Student: Which surface of the target does this binder cover? The target is thiamine-phosphate pyrophosphorylase from Spirochaetaceae, and we start with a 73-residue minibinder.

Target: MSEKVHYEDNLFYLHTEISNIQNGLKLSIDSEFFASRIINQIFAIDAILNRHYLLLKENPYLIRRNDFLFSIQKLKTKLSKLIETVEEKKSFFSEKDTERFPELKRKMAAHLMDVQKIRKEISEKLESSSEDSSSLSSSEYELLMQSSEE

Starting binder: NIQKMLEKMLSDFENDYLFIKKYHESGALMEKDYKEQKGALIDVLAWFKKKYGKKMNKKVKKFYNKLLKELKS

Structure prediction before any mutation:
Amino acid sequence: MSEKVHYEDNLFYLHTEISNIQNGLKLSIDSEFFASRIINQIFAIDAILNRHYLLLKENPYLIRRNDFLFSIQKLKTKLSKLIETVEEKKSFFSEKDTERFPELKRKMAAHLMDVQKIRKEISEKLESSSEDSSSLSSSEYELLMQSSEE
Amino acid sequence: NIQKMLEKMLSDFENDYLFIKKYHESGALMEKDYKEQKGALIDVLAWFKKKYGKKMNKKVKKFYNKLLKELKS
């Protein structure tokens, strides 16, 4: 019961957290404090976002699944853009922190690859829905069952 | 002044911990990743102590020690 993942709230908080980091990156005046915290925050968001994507892949019947899939695609894009900004601002980071940049680049690449997979999946479902106009509704199924009783 | 700044930084670190704890408790951050994130926060606290340890008053030291204890539990 309490093990249920709350996609809407969790994904909303990730948007807020990424936005807060982006704003902090624009306003920070202490690069050592900022660098140590920012990279760790990106790693946490990366892990949470990948977990939500995995859980969606394992739950094909989740209500509003496509809405959450679309939200995850947007979050992965947003996080990738944050990572790019961090790399562009590397002069604000210590040598120790910049040693972690290759791993950030790998995470960015993985997120962008997932974005393409999600866009393809959503496109294919929209095309399939558009073409499948002959599927029976619950009402039509009930009428068929009533007919066979007679 | 400086004590307010240090308290704000520790509060930010505490919020970072509460963030990963919330997602771990909800099943959205797995045990391996949660432990790695706690380790990273411990490293940030070690950096904080190295840079500001001599400047911490009693209140800031108590907050620092409380947060470190929570992360290592």

Tutor: It covers a mostly helical face, where the target's L14, A44, I45 and I48 form a nonpolar patch, with R37 and F33 further along. The binder meets it with two helices and their connecting loop. All structures and binding effects here are computed, and none is measured. Each design is compared with the parent sequence, the best so far, which only an improvement replaces.

Student: What comes of M to D at position 9 with D to A at position 16?

Tutor: Predicted binding is greatly reduced. In the binder's first helix, M9 touches target F33, while D16 forms a salt bridge with target R37 and a hydrogen bond with Q41. The variant cannot be placed reliably, and losing either residue's contacts could be responsible.

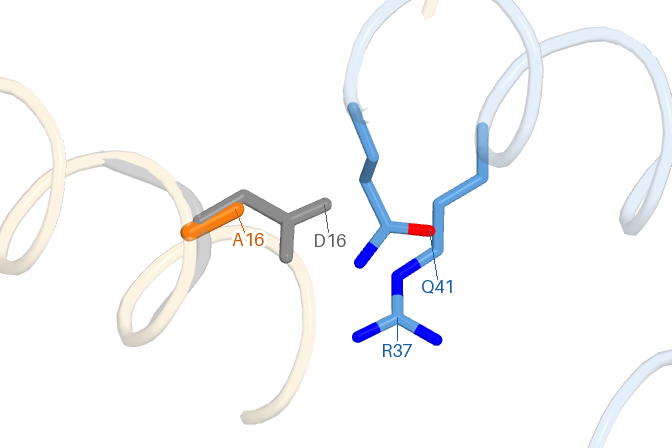
D to A at position 16 on the parent pose, with the old side chain gray, the new orange, and target R37 and Q41 blue. Dashes in these pictures mark polar contacts in a single prediction; the description keeps to bonds found in a majority of the models.

Student: And F to I at position 19?

Tutor: That design is predicted to bind much more weakly. The first-helix ring lies against target L14, E17, I45 and I48. Isoleucine's contacts are uncertain, but although nonpolar, it is probably too short and branched to cover the same area.

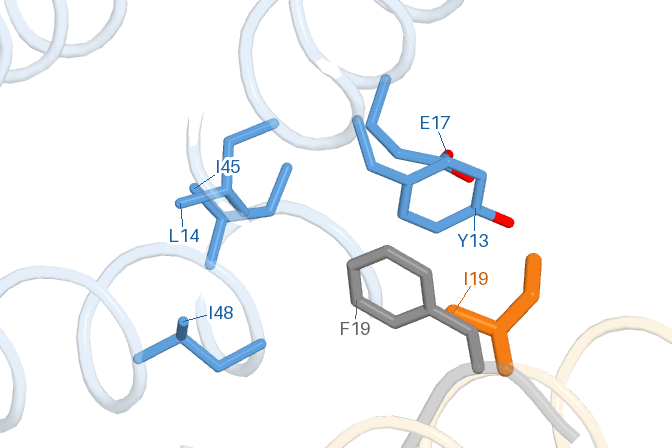
F to I at position 19, with target L14, E17, I45 and I48.

Student: What about D to M at position 16 with Q to M at position 37?

Tutor: Predicted binding falls sharply, with no dependable placement. Methionine cannot reproduce D16's bonds to target R37 and Q41. It also replaces the second helix's Q37, which rests on target A44, so the blame cannot be divided.

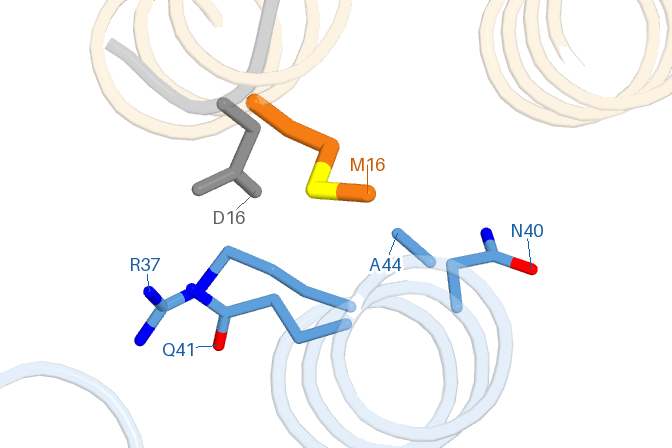
D to M at position 16, with target R37, N40, Q41 and A44.

Student: Suppose D to A at position 16 comes with A to V at position 40?

Tutor: Much weaker binding is predicted, and the arrangement is uncertain. The salt bridge to target R37 can no longer form, and valine may crowd target N40, which the second helix's alanine touches. Either could matter.

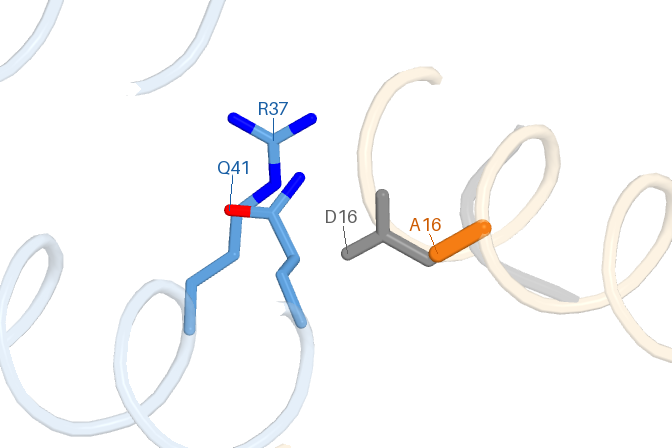
D to A at position 16 on the parent pose, with target R37 and Q41.

Student: How does Y to R at position 23 fare?

Tutor: It is predicted to bind far more weakly. This first-helix tyrosine hydrogen-bonds to the backbone of target N10 and nestles among N10, L14, I48 and H52. No reliable complex emerges with arginine, whose charge probably suits this partly nonpolar site poorly.

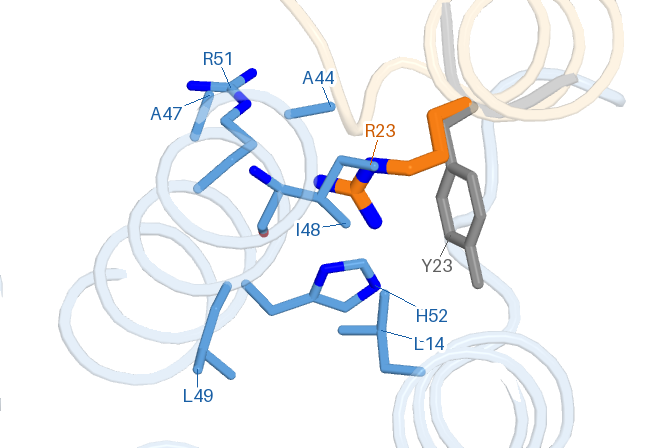
Y to R at position 23 on the parent pose, with target L14, I48, R51 and H52.

Student: Take A to D at position 28 with D to W at position 33.

Tutor: Predicted binding is heavily reduced. The loop's A28 only grazes the target, and the second helix's D33 contacts target A47. Added charge or bulk might interfere, but without a trustworthy pose, the contacts do not settle it.

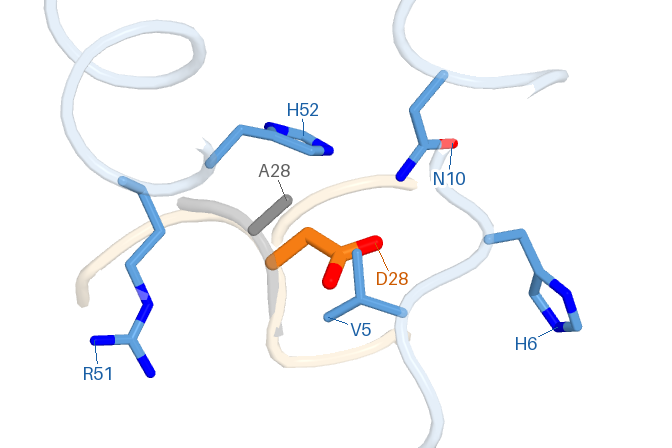
A to D at position 28 on the parent pose, with target N10, R51 and H52.

Student: What does Y to D at position 23 do?

Tutor: It greatly reduces predicted binding and leaves the placement unresolved. Aspartate is probably too short to reach the backbone of target N10 or cover L14 and I48. Since both charges fare badly here, the tyrosine itself seems important.

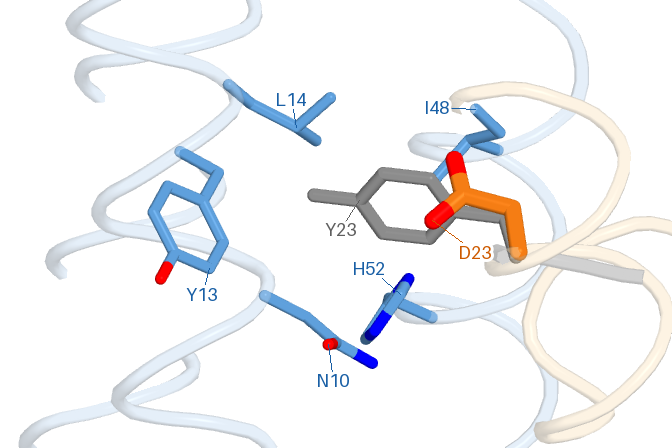
Y to D at position 23 on the parent pose, with target N10, L14, I48 and H52.

Student: And L to D at position 29?

Tutor: The design is predicted to bind much more weakly. The loop's leucine leans on target I48. Aspartate's position is uncertain, but burying a charge against that hydrocarbon would likely be costly.

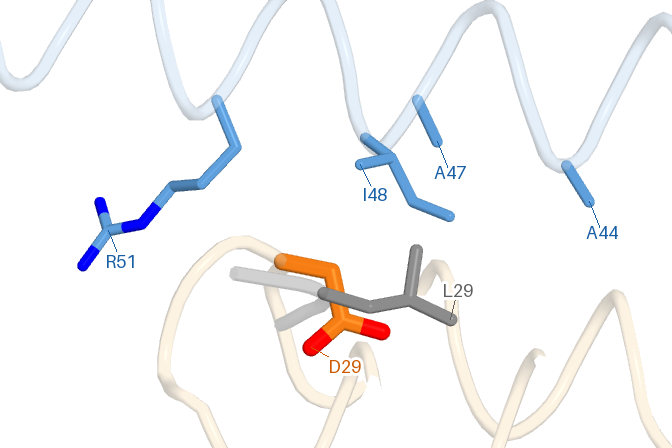
L to D at position 29 on the parent pose, with target A44, A47 and I48.

Student: How about F to E at position 19?

Tutor: Predicted binding drops steeply, with no convincing pose. Glutamate would replace the ring's contacts with a negative charge beside target L14, I45, I48 and the acidic E17. Together with the isoleucine result, this suggests a need for a broad nonpolar side chain.

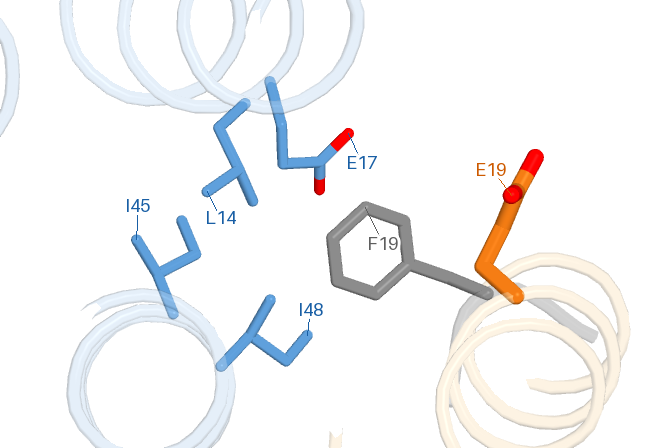
F to E at position 19 on the parent pose, with target L14, E17, I45 and I48.

Student: What happens with Y to F at position 52?

Tutor: Predicted binding is essentially unchanged. This second-helix tyrosine only brushes target D30, and phenylalanine makes no lasting contact, so the hydroxyl seems dispensable here. The starting binder remains the parent sequence.

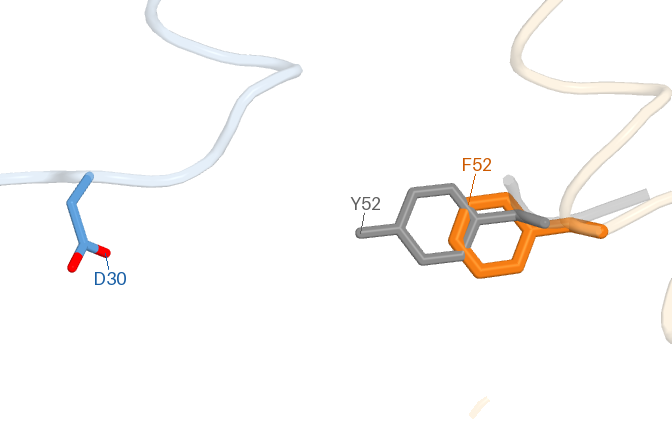
Y to F at position 52, with target D30.

Student: And L to M at position 29?

Tutor: This design is predicted to bind much more tightly and becomes the parent sequence. Methionine keeps the contact with target I48 and adds A44, although binder A40 eases away from target N40. Its flexible, unbranched chain probably follows the nonpolar patch better than leucine, without aspartate's charge.

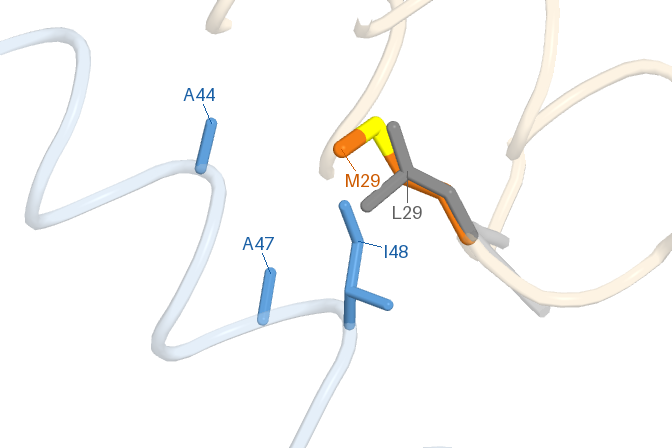
L to M at position 29, with target A44, A47 and I48.

Student: What follows from A to I at position 40?

Tutor: A large reduction in predicted binding. Alanine now just skims target N40, and the isoleucine variant has no dependable placement. There may be too little room for a branched side chain, though the contacts do not establish that.

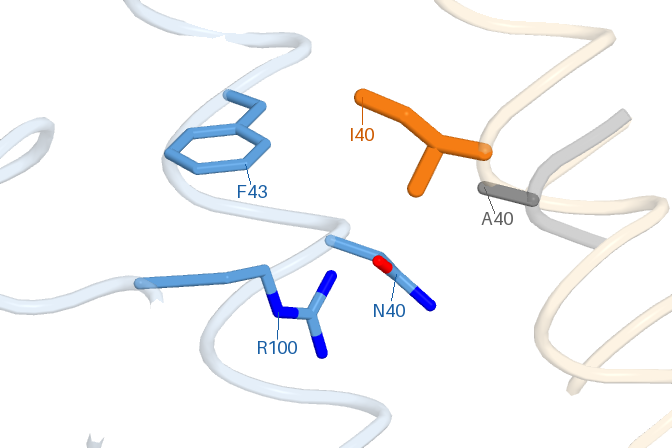
A to I at position 40, with target N40, F43 and R100.

Student: What about Q to N at position 37?

Tutor: It is predicted to bind far more weakly. In the parent sequence, glutamine hydrogen-bonds to the backbone of target N40 and touches A44. The new arrangement is unclear, but an amide on a chain one carbon shorter may not reach.

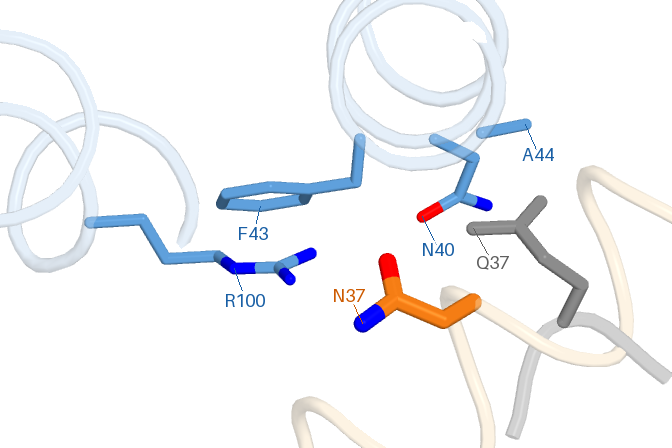
Q to N at position 37, with target N40, F43 and A44.

Student: How does V to I at position 44 fare?

Tutor: Predicted binding is greatly improved, and the edit is carried forward. On the second helix, valine touches target F33, whereas isoleucine reaches both F33 and R37. Its extra carbon plausibly fills a gap. Binder Y52 also gains contact with F33.

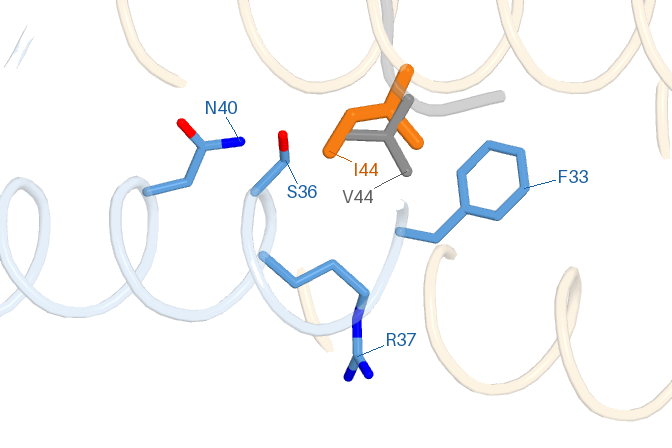
V to I at position 44, with target F33, S36, R37 and N40.

Student: Take D to E at position 16 with M to Q at position 30.

Tutor: Much weaker binding is predicted, without a reliable pose. Glutamate keeps the charge but may misalign the bonds to target R37 and Q41, while glutamine may lose the loop methionine's contact with target R51. Neither effect is isolated.

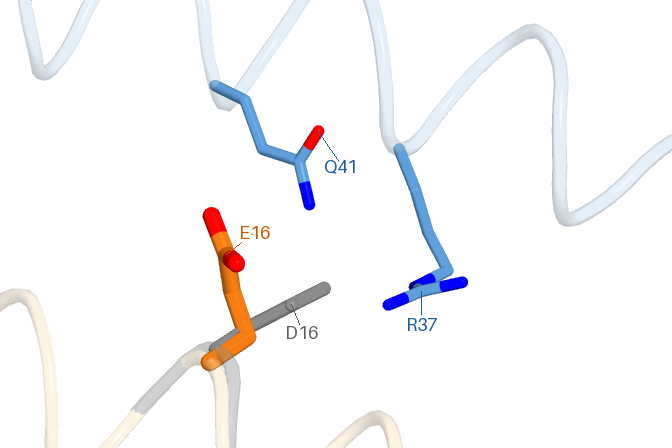
D to E at position 16 on the parent pose, with target R37 and Q41.

Student: And A to L at position 28?

Tutor: Predicted binding stays about the same, so alanine remains. Leucine turns a glancing approach into contacts with target V5, N10 and H52, and binder K22 gains a hydrogen bond to N10. Why these bring no benefit is unclear.

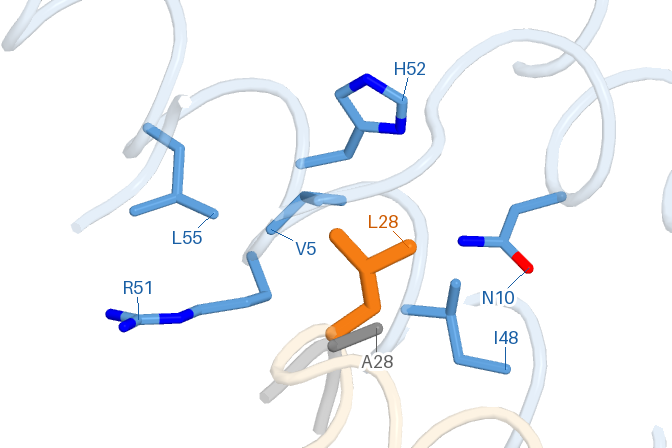
A to L at position 28, with target V5, N10 and H52.

Student: What does W to F at position 47 do?

Tutor: It leaves predicted binding roughly unchanged and is not kept. Either ring on the second helix meets target F33, so the smaller one apparently suffices.

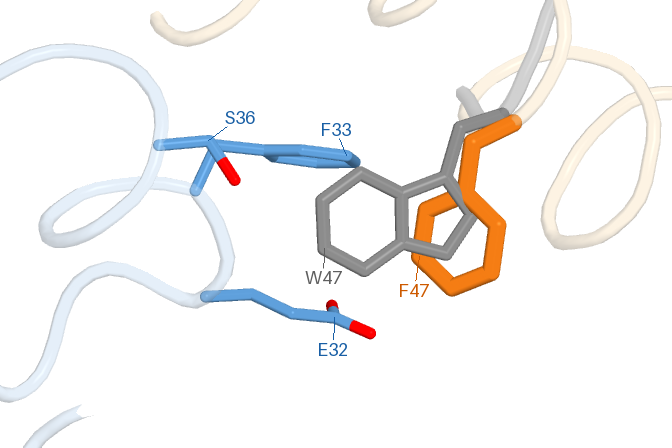
W to F at position 47, with target E32, F33 and S36.

Student: Suppose S to Q at position 26 comes with M to L at position 30?

Tutor: The design is predicted to bind more tightly, and both edits enter the parent sequence. Serine, ending the first helix, hardly reaches the target. Glutamine lies against target H6 and hydrogen-bonds to its backbone and to N10. Leucine retains methionine's contact with target R51. The new bonds could explain the gain, but neither edit appears alone.

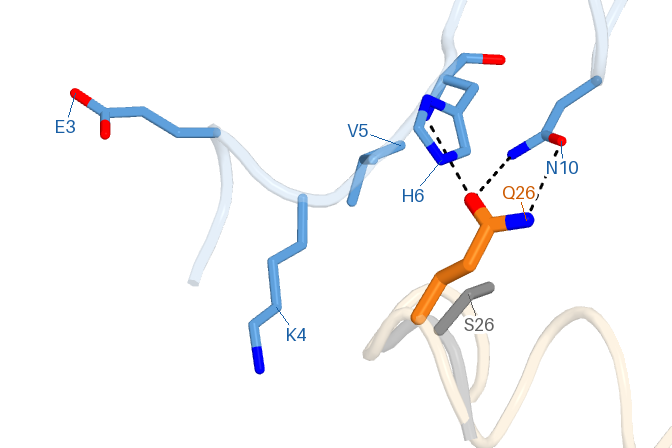
S to Q at position 26, with target V5, H6 and N10.

Student: How about A to P at position 28?

Tutor: Predicted binding is reduced, so the edit is dropped. Proline contacts target H52, which alanine only grazes, but binder Q26 loses its hydrogen bond to the backbone of target H6. The rigid ring may reshape the loop.

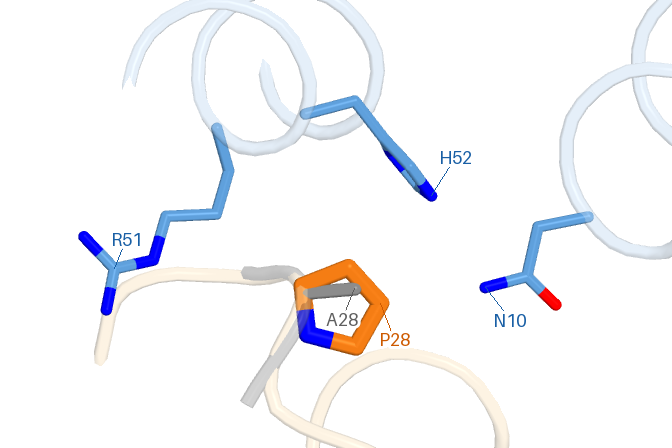
A to P at position 28, with target N10, R51 and H52.

Student: Which design comes out best overall?

Tutor: The one combining S to Q at position 26, L to M at position 29, M to L at position 30 and V to I at position 44. It is predicted to bind much more tightly than the start, with a confidently modelled interface.

Final binder: NIQKMLEKMLSDFENDYLFIKKYHEQGAMLEKDYKEQKGALIDILAWFKKKYGKKMNKKVKKFYNKLLKELKS

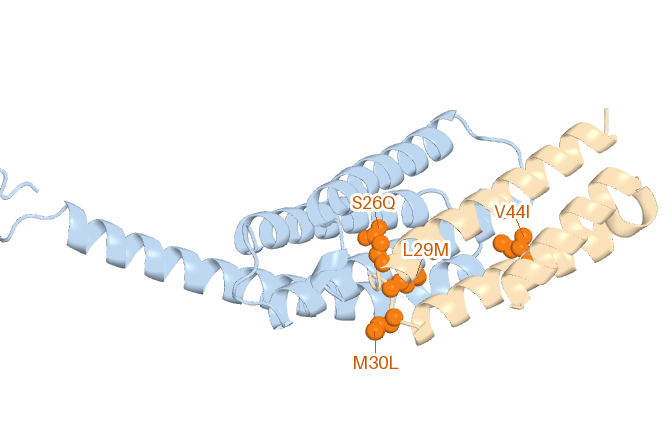
The final complex, with the target pale blue, the binder pale orange and the changed side chains as orange spheres.

Student: So what does this target want from a binder?

Tutor: The predictions favor aromatic F19 and Y23 and flexible, nonpolar M29 over the patch around target I48. Around target F33, they favor isoleucine at binder position 44, alongside M9, F13 and either tryptophan or phenylalanine at 47.

The favored polar contacts are binder D16 with target R37 and Q41, binder Q37 with the backbone of target N40, and binder Q26 with target H6 and N10. Support for D16 and Q26, as for L30 beside target R51, comes only from paired edits.

The predictions argue against charge at binder positions 19, 23 and 29, isoleucine at 19 or 40, a shorter amide at 37, and proline at 28.